The starting design is a 63-residue minibinder against a bacterial rRNA maturation factor.

Target sequence: MIKVLVAKKNNYPVSVPKIKRVMSKFFTEQGIVSDADVNIMVVGEKEMLRIGRKYLSKKEPIHNVLSFVSGDIKKPFIDPPDRVLHLGDIAVCYPVAVKEACEEGILVEEKVIELLIHGAYHLLGVHHE

Starting design: MSLSEIGRELEIYYDLISIFAEENPDDSEENRESVREMYRTFLSLFRRETKENPEVLEAFLRQ

Predicted complex (target, then binder):
């Protein structure tokens, strides 16, 4: 079972159940067959700046999505084990997603999910499109 | 994997949760439960890594 943990700022209208369902399906389709978890955070610009400044060598001010790989992912099938596979973390900047959704003429929630899937590809090492 | 890489992975995991919680102190009950579960996931990882490599604890605390 893939456990998708979601925390979002209360004032950001996205469906947590939909995010959990879409992302669980995505990871299953990518071949995650063991019990696993992933942390997803839908945050503001302040949070993204703090994360970026601390963990990325940075000239860029604000990312739309950041993902941080767990060492577990590099071995997705080493042990279908008694323990949970930790996939890593994905953070999406909601204000940036709003701007991009507006520019592209799509719904904000569609953009948030698109960025989450992009971040999930990065977690799995499929980051060179 | 080196001890510094393991310690950094644990620090990133902990800090992402903590930055969210710090910036959003009065979130919904759903968010508070998610944050608690994220901290439980961190503790599971931390226990696993420090059991296998006791020096990871020192590396984590230095950061």

Two binder helices form most of the interface. On helix 1, I12, L16 and F20 lie along a target surface that includes Y55, F68, M41 and A7, while acidic side chains meet target K46, R50 and K54. Helix 2 follows the target strand from K3 to K8. All structures and outcomes are computational predictions, with no measurements behind them. Each variant is built on the best design so far, called the reference, and compared with it.

## Variant 1: T41N

Predicted affinity for the T41N variant goes up sharply. On helix 2, threonine grazes target L5, D37 and H86, and asparagine grazes only the first two. These marginal contacts do not explain the gain. T41N is carried forward.

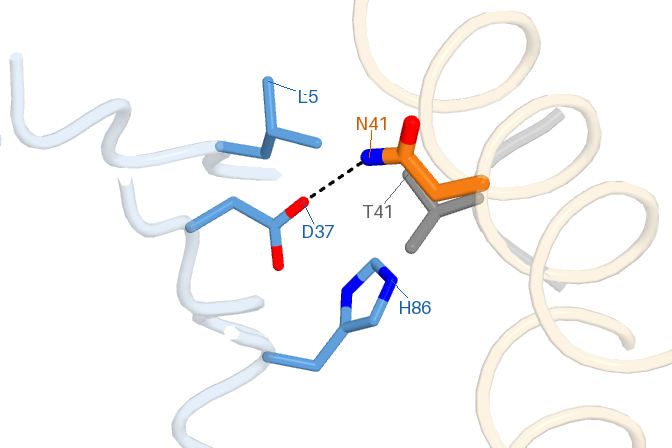
T41N near target L5, D37 and H86, with the old side chain gray, the new one orange and target residues blue. Throughout, dashed lines are the polar contacts of just the one model drawn; the text counts only contacts that most of the models share.

## Variant 2: N31T

Introducing N31T is expected to lower binding greatly. The helix 2 asparagine hydrogen-bonds to the backbone of target K8, whereas threonine only rests against A7. Losing that bond, along with a salt bridge from binder E49 to target K75, may account for the drop. The reference keeps N31.

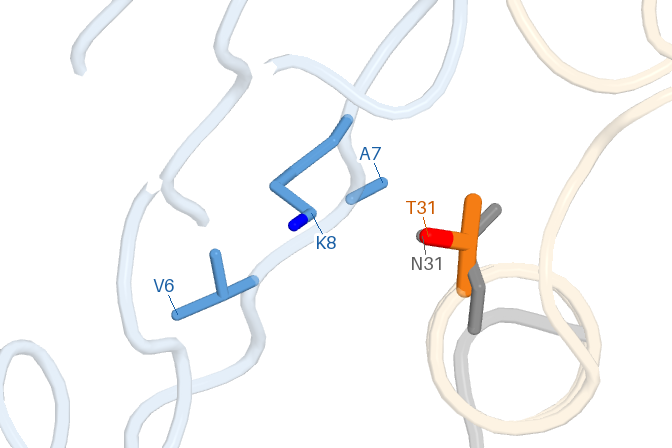
N31T beside target V6, A7 and K8.

## Variant 3: M38F

M38F is likely a major setback. Methionine in the middle of helix 2 fits against target L5, V6, A7 and N39, and with phenylalanine the binder cannot be placed reliably. A rigid ring probably suits this space less well than a flexible chain.

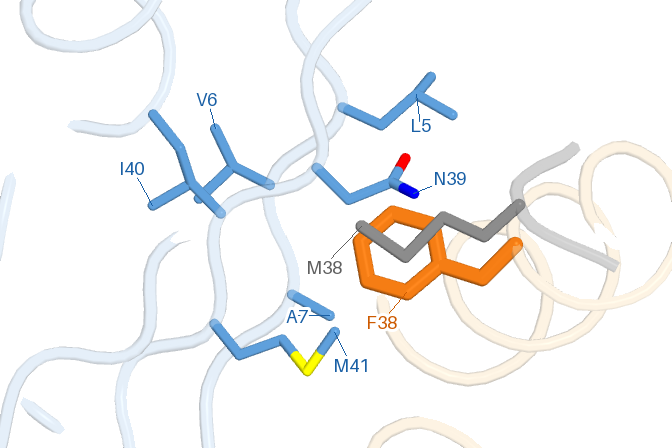
M38F among target L5, V6, A7 and N39.

## Variant 4: R48L

The helix 2 substitution R48L in the binder greatly weakens predicted binding. Arginine forms a salt bridge with target D72 and lies against R83, despite the nearby positive charges of R83 and K75. The variant has no dependable modelled position, suggesting that the salt bridge outweighs the repulsion.

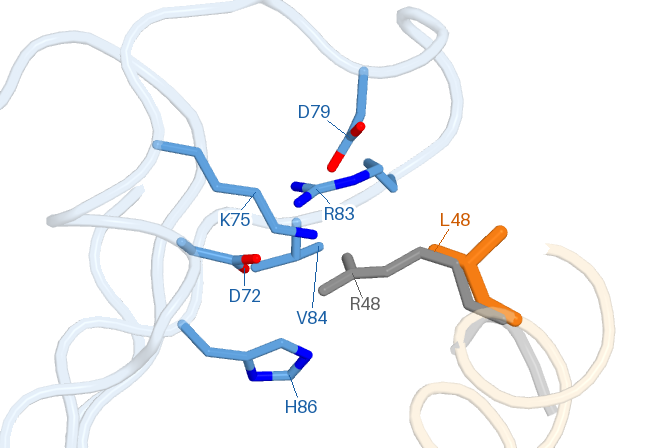
R48L overlaid on the reference pose, near target D72, K75 and R83.

## Variant 5: Y13K, F20D, N31E

The predicted consequence of Y13K, F20D and N31E together is much weaker binding. In the reference, binder Y13 contacts target N39 and D89, F20 covers A7, K8, K9 and M41, and N31 bonds to the K8 backbone. No convincing complex emerges for the variant. Burying a charge at position 20 is a plausible cause, but the three effects cannot be separated.

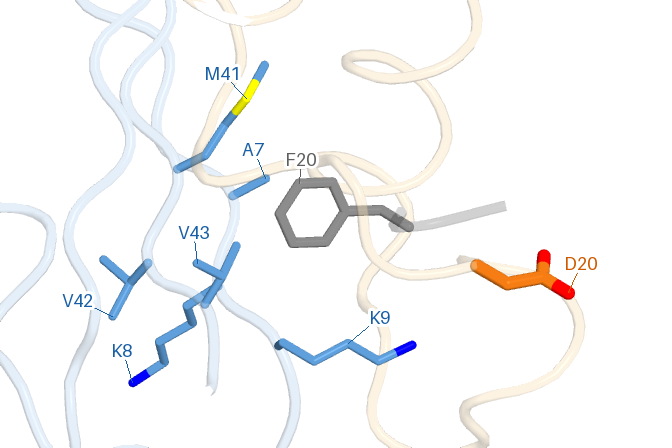
F20D overlaid on the reference pose, near target A7, K8, K9 and M41.

## Variant 6: I12S

I12S strongly destabilizes the modelled complex. Isoleucine on helix 1 sits against the rings of target Y55 and F68, and with serine the binder's placement becomes uncertain. A small polar side chain presumably cannot cover this aromatic patch.

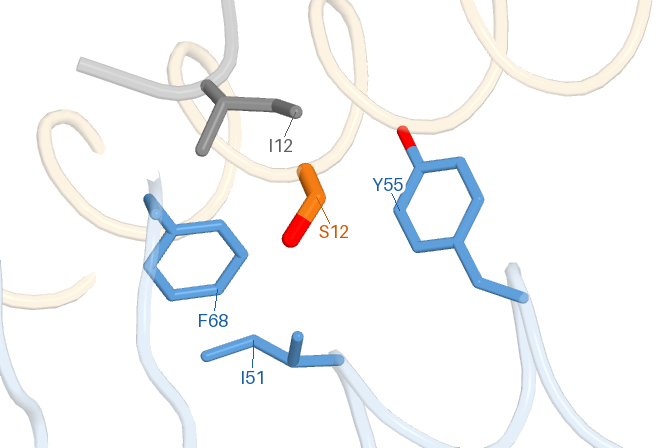
I12S beside target I51, Y55 and F68.

## Variant 7: F20L

Predicted affinity for the F20L variant stays about the same. Leucine keeps the contacts with target A7 and M41 but gives up K8 and K9. New hydrogen bonds from binder E22, E23 and N24 to those lysines may compensate. The reference retains F20.

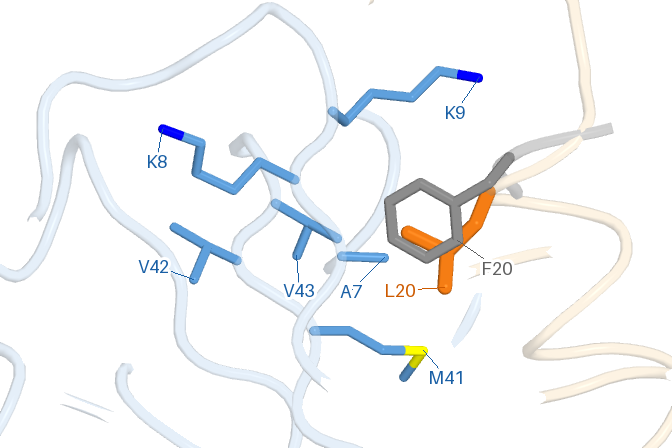
F20L beside target A7, K8, K9 and M41.

## Variant 8: L16Y

Introducing L16Y is predicted to lower binding severely. Leucine on helix 1 nestles among target M41, I51, F68 and D89, while the tyrosine variant finds no reliable fit. The site is probably too tight for the larger side chain.

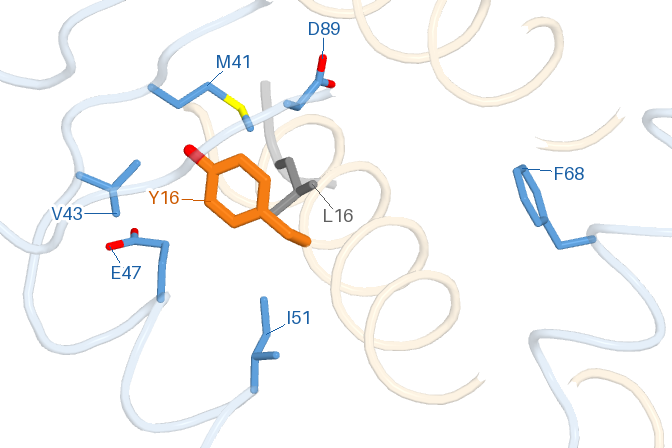
L16Y among target M41, I51, F68 and D89.

## Variant 9: E9A, E11R, D27G

The combination of E9A, E11R and D27G is likely an improvement. On helix 1, A9 gives up hydrogen bonds to target S70 and G71, and R11 loses the salt bridge to K54. In the loop, where D27 has no steady contact, glycine brushes target N10. Elsewhere, binder F20 gains contact with target V43, and N24 bonds to K9. Glycine may let the loop settle, although this variant alone cannot assign credit. All three substitutions enter the reference.

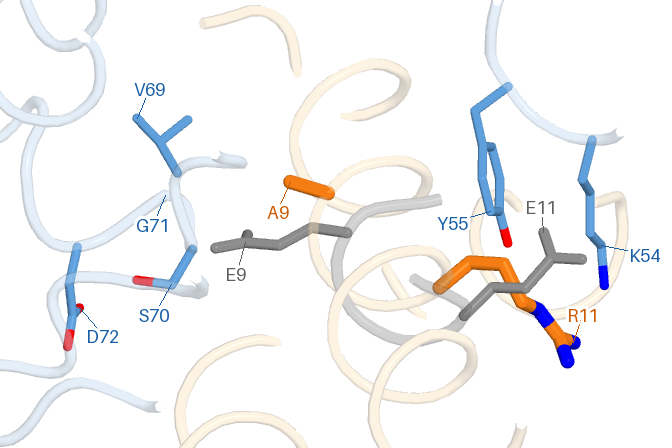
E9A and E11R near target K54, Y55, S70 and G71.

## Variant 10: E22K

The charge reversal E22K in the binder weakens predicted binding. Glutamate near the end of helix 1 pairs with target R50. Lysine puts a positive charge beside that arginine, probably turning attraction into repulsion.

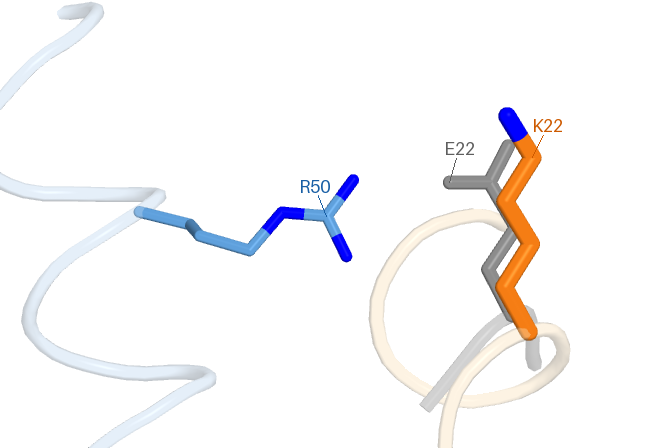
E22K opposite target R50.

## Variant 11: S34M

The computed consequence of S34M is greatly weakened binding. Serine on helix 2 hydrogen-bonds to the backbone of target V6, and the variant lacks a well-defined bound position. Methionine cannot replace the hydroxyl and is probably too bulky where helix and strand meet.

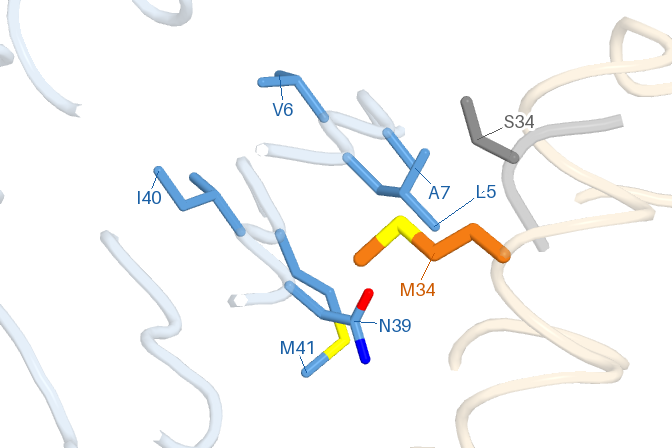
S34M beside target L5, V6 and A7.

## Variant 12: N31T

N31T, on a reference that now carries E9A, E11R and D27G, is likely an improvement. Unlike in variant 2, threonine keeps both the contact with target A7 and the bond to the K8 backbone. Binder Y13 also shifts from target D89 to H86, and E30 reaches target V16. The nearby G27 may help accommodate threonine, though it is not the only difference in background. N31T is carried forward.

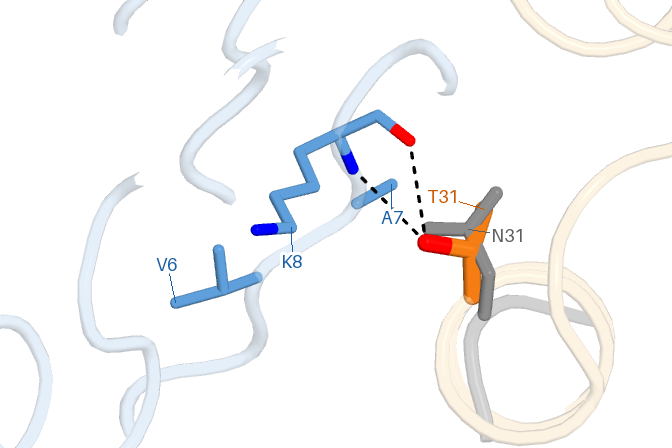
N31T alongside target V6, A7 and K8.

## Variant 13: G27D

The reversion G27D destabilizes the predicted complex. Where glycine only skims target N10, aspartate bonds to its backbone and forms a salt bridge with K9. However, binder Y13 loses its bond to target H86, and I19 and F20 lose contact with R50 and V43, respectively. Local gains seem to cost fit along helix 1, which supports a contribution from G27 in variant 9.

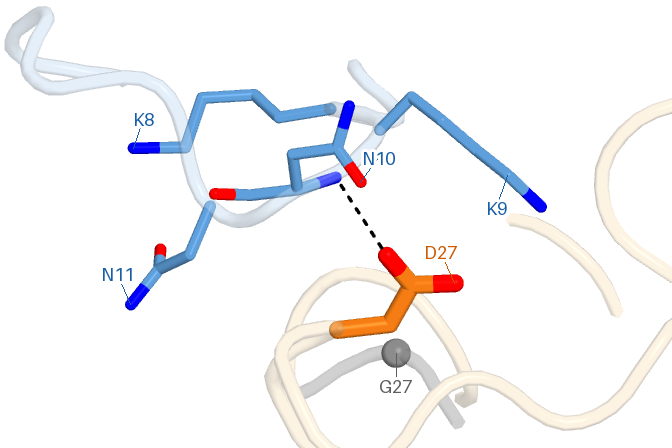
G27D near target K9 and N10.

## Variant 14: N41M

Predicted affinity for the N41M variant goes down. Both side chains make only glancing contact with target L5 and D37, and methionine also reaches V84. Binder Y13 loses its hydrogen bond to target H86, which may contribute, but the preference for asparagine remains largely unexplained.

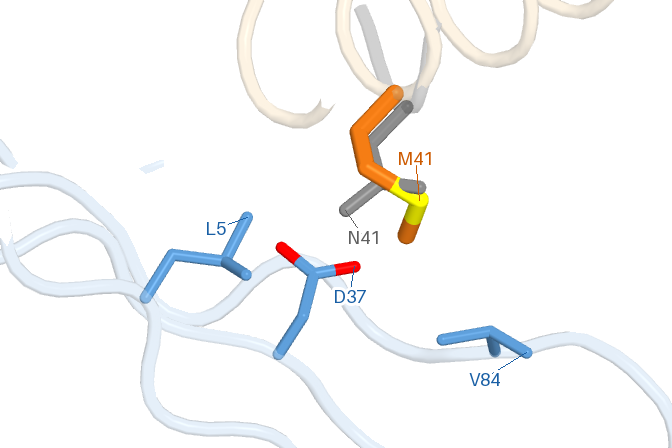
N41M near target L5, D37 and V84.

## Variant 15: Y13L, D15M, S34M

Introducing Y13L, D15M and S34M is expected to lower binding drastically. They remove the groups that link binder Y13 to target H86, D15 to K54 and Y55, and S34 to V6, and no trustworthy arrangement is found. S34M is very damaging alone in variant 11, so the cost of the other two is unknown.

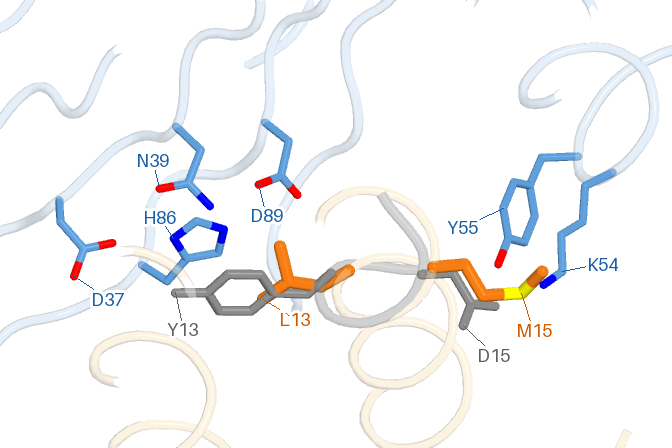
Y13L and D15M overlaid on the reference pose, near target K54, Y55 and H86.

## Variant 16: N24L

N24L is likely a setback. The loop asparagine hydrogen-bonds to target K9 and E47, whereas leucine makes no lasting contact. Binder E23 also loses its salt bridge to target R50. This charged edge of the site appears to favor a polar partner.

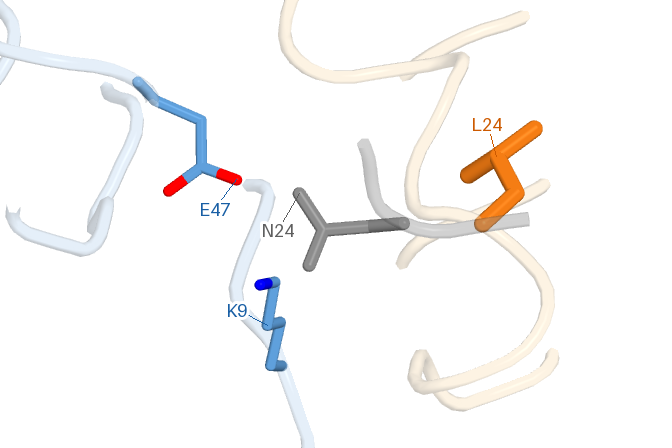
N24L near target K9 and E47.

## Variant 17: Y13P

Y13P leaves the predicted stability of the complex about unchanged. Tyrosine lies against target H86 and hydrogen-bonds to it, while proline scarcely reaches D89. Proline usually strains a helix, but new contacts from binder M1, R8 and D15 to target K74, Y55 and K54 may offset the losses. The reference keeps Y13.

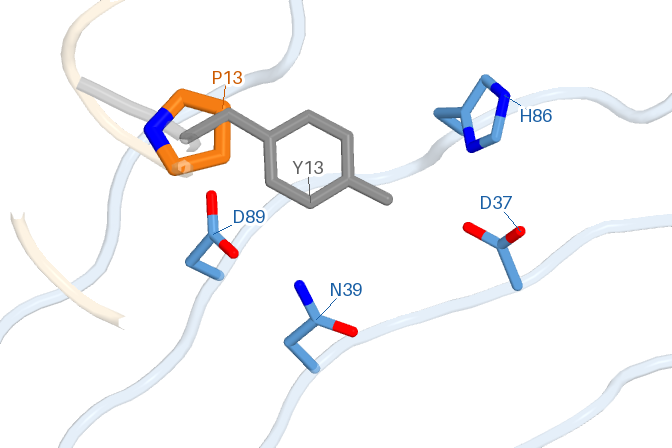
Y13P near target N39, H86 and D89.

## The final design and the target's preferences

The best design is variant 12, which carries E9A, E11R, D27G, N31T and T41N. It has a confidently modelled interface and is predicted to bind far better than the start.

Final design: MSLSEIGRALRIYYDLISIFAEENPDGSEETRESVREMYRNFLSLFRRETKENPEVLEAFLRQ

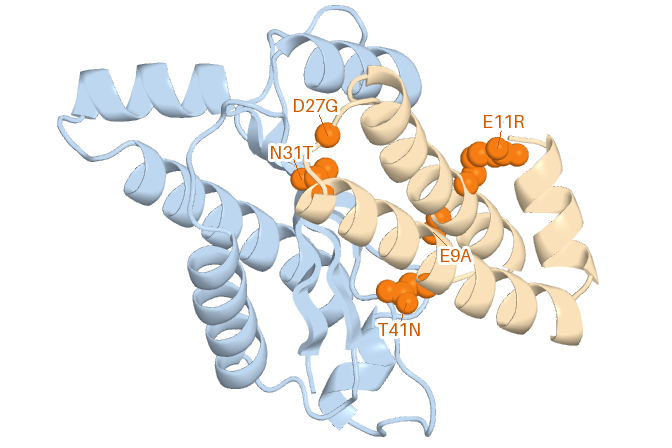
The final complex, with the target pale blue, the binder pale orange and side chains that differ from the start as orange spheres.

The predictions favor a closely fitted hydrophobic core: binder I12 against target Y55 and F68, L16 among M41, I51 and F68, and flexible M38 over the L5 strand. Position 20 accepts phenylalanine or leucine. Around this core, they favor small hydrogen-bonding side chains at 31 and 34 facing the target backbone, an acid at 22 opposite target R50, arginine at 48 near target D72, and asparagine at 24 and 41. Glycine is preferred to aspartate at 27. Threonine at 31 helps only in the background where it keeps the backbone bond, and position 13 can do without its ring.

The changes to avoid, according to the predictions, are added bulk at 16, 34 or 38, a small polar residue at 12, a positive charge at 22, and hydrophobic replacements at 24, 41 or 48.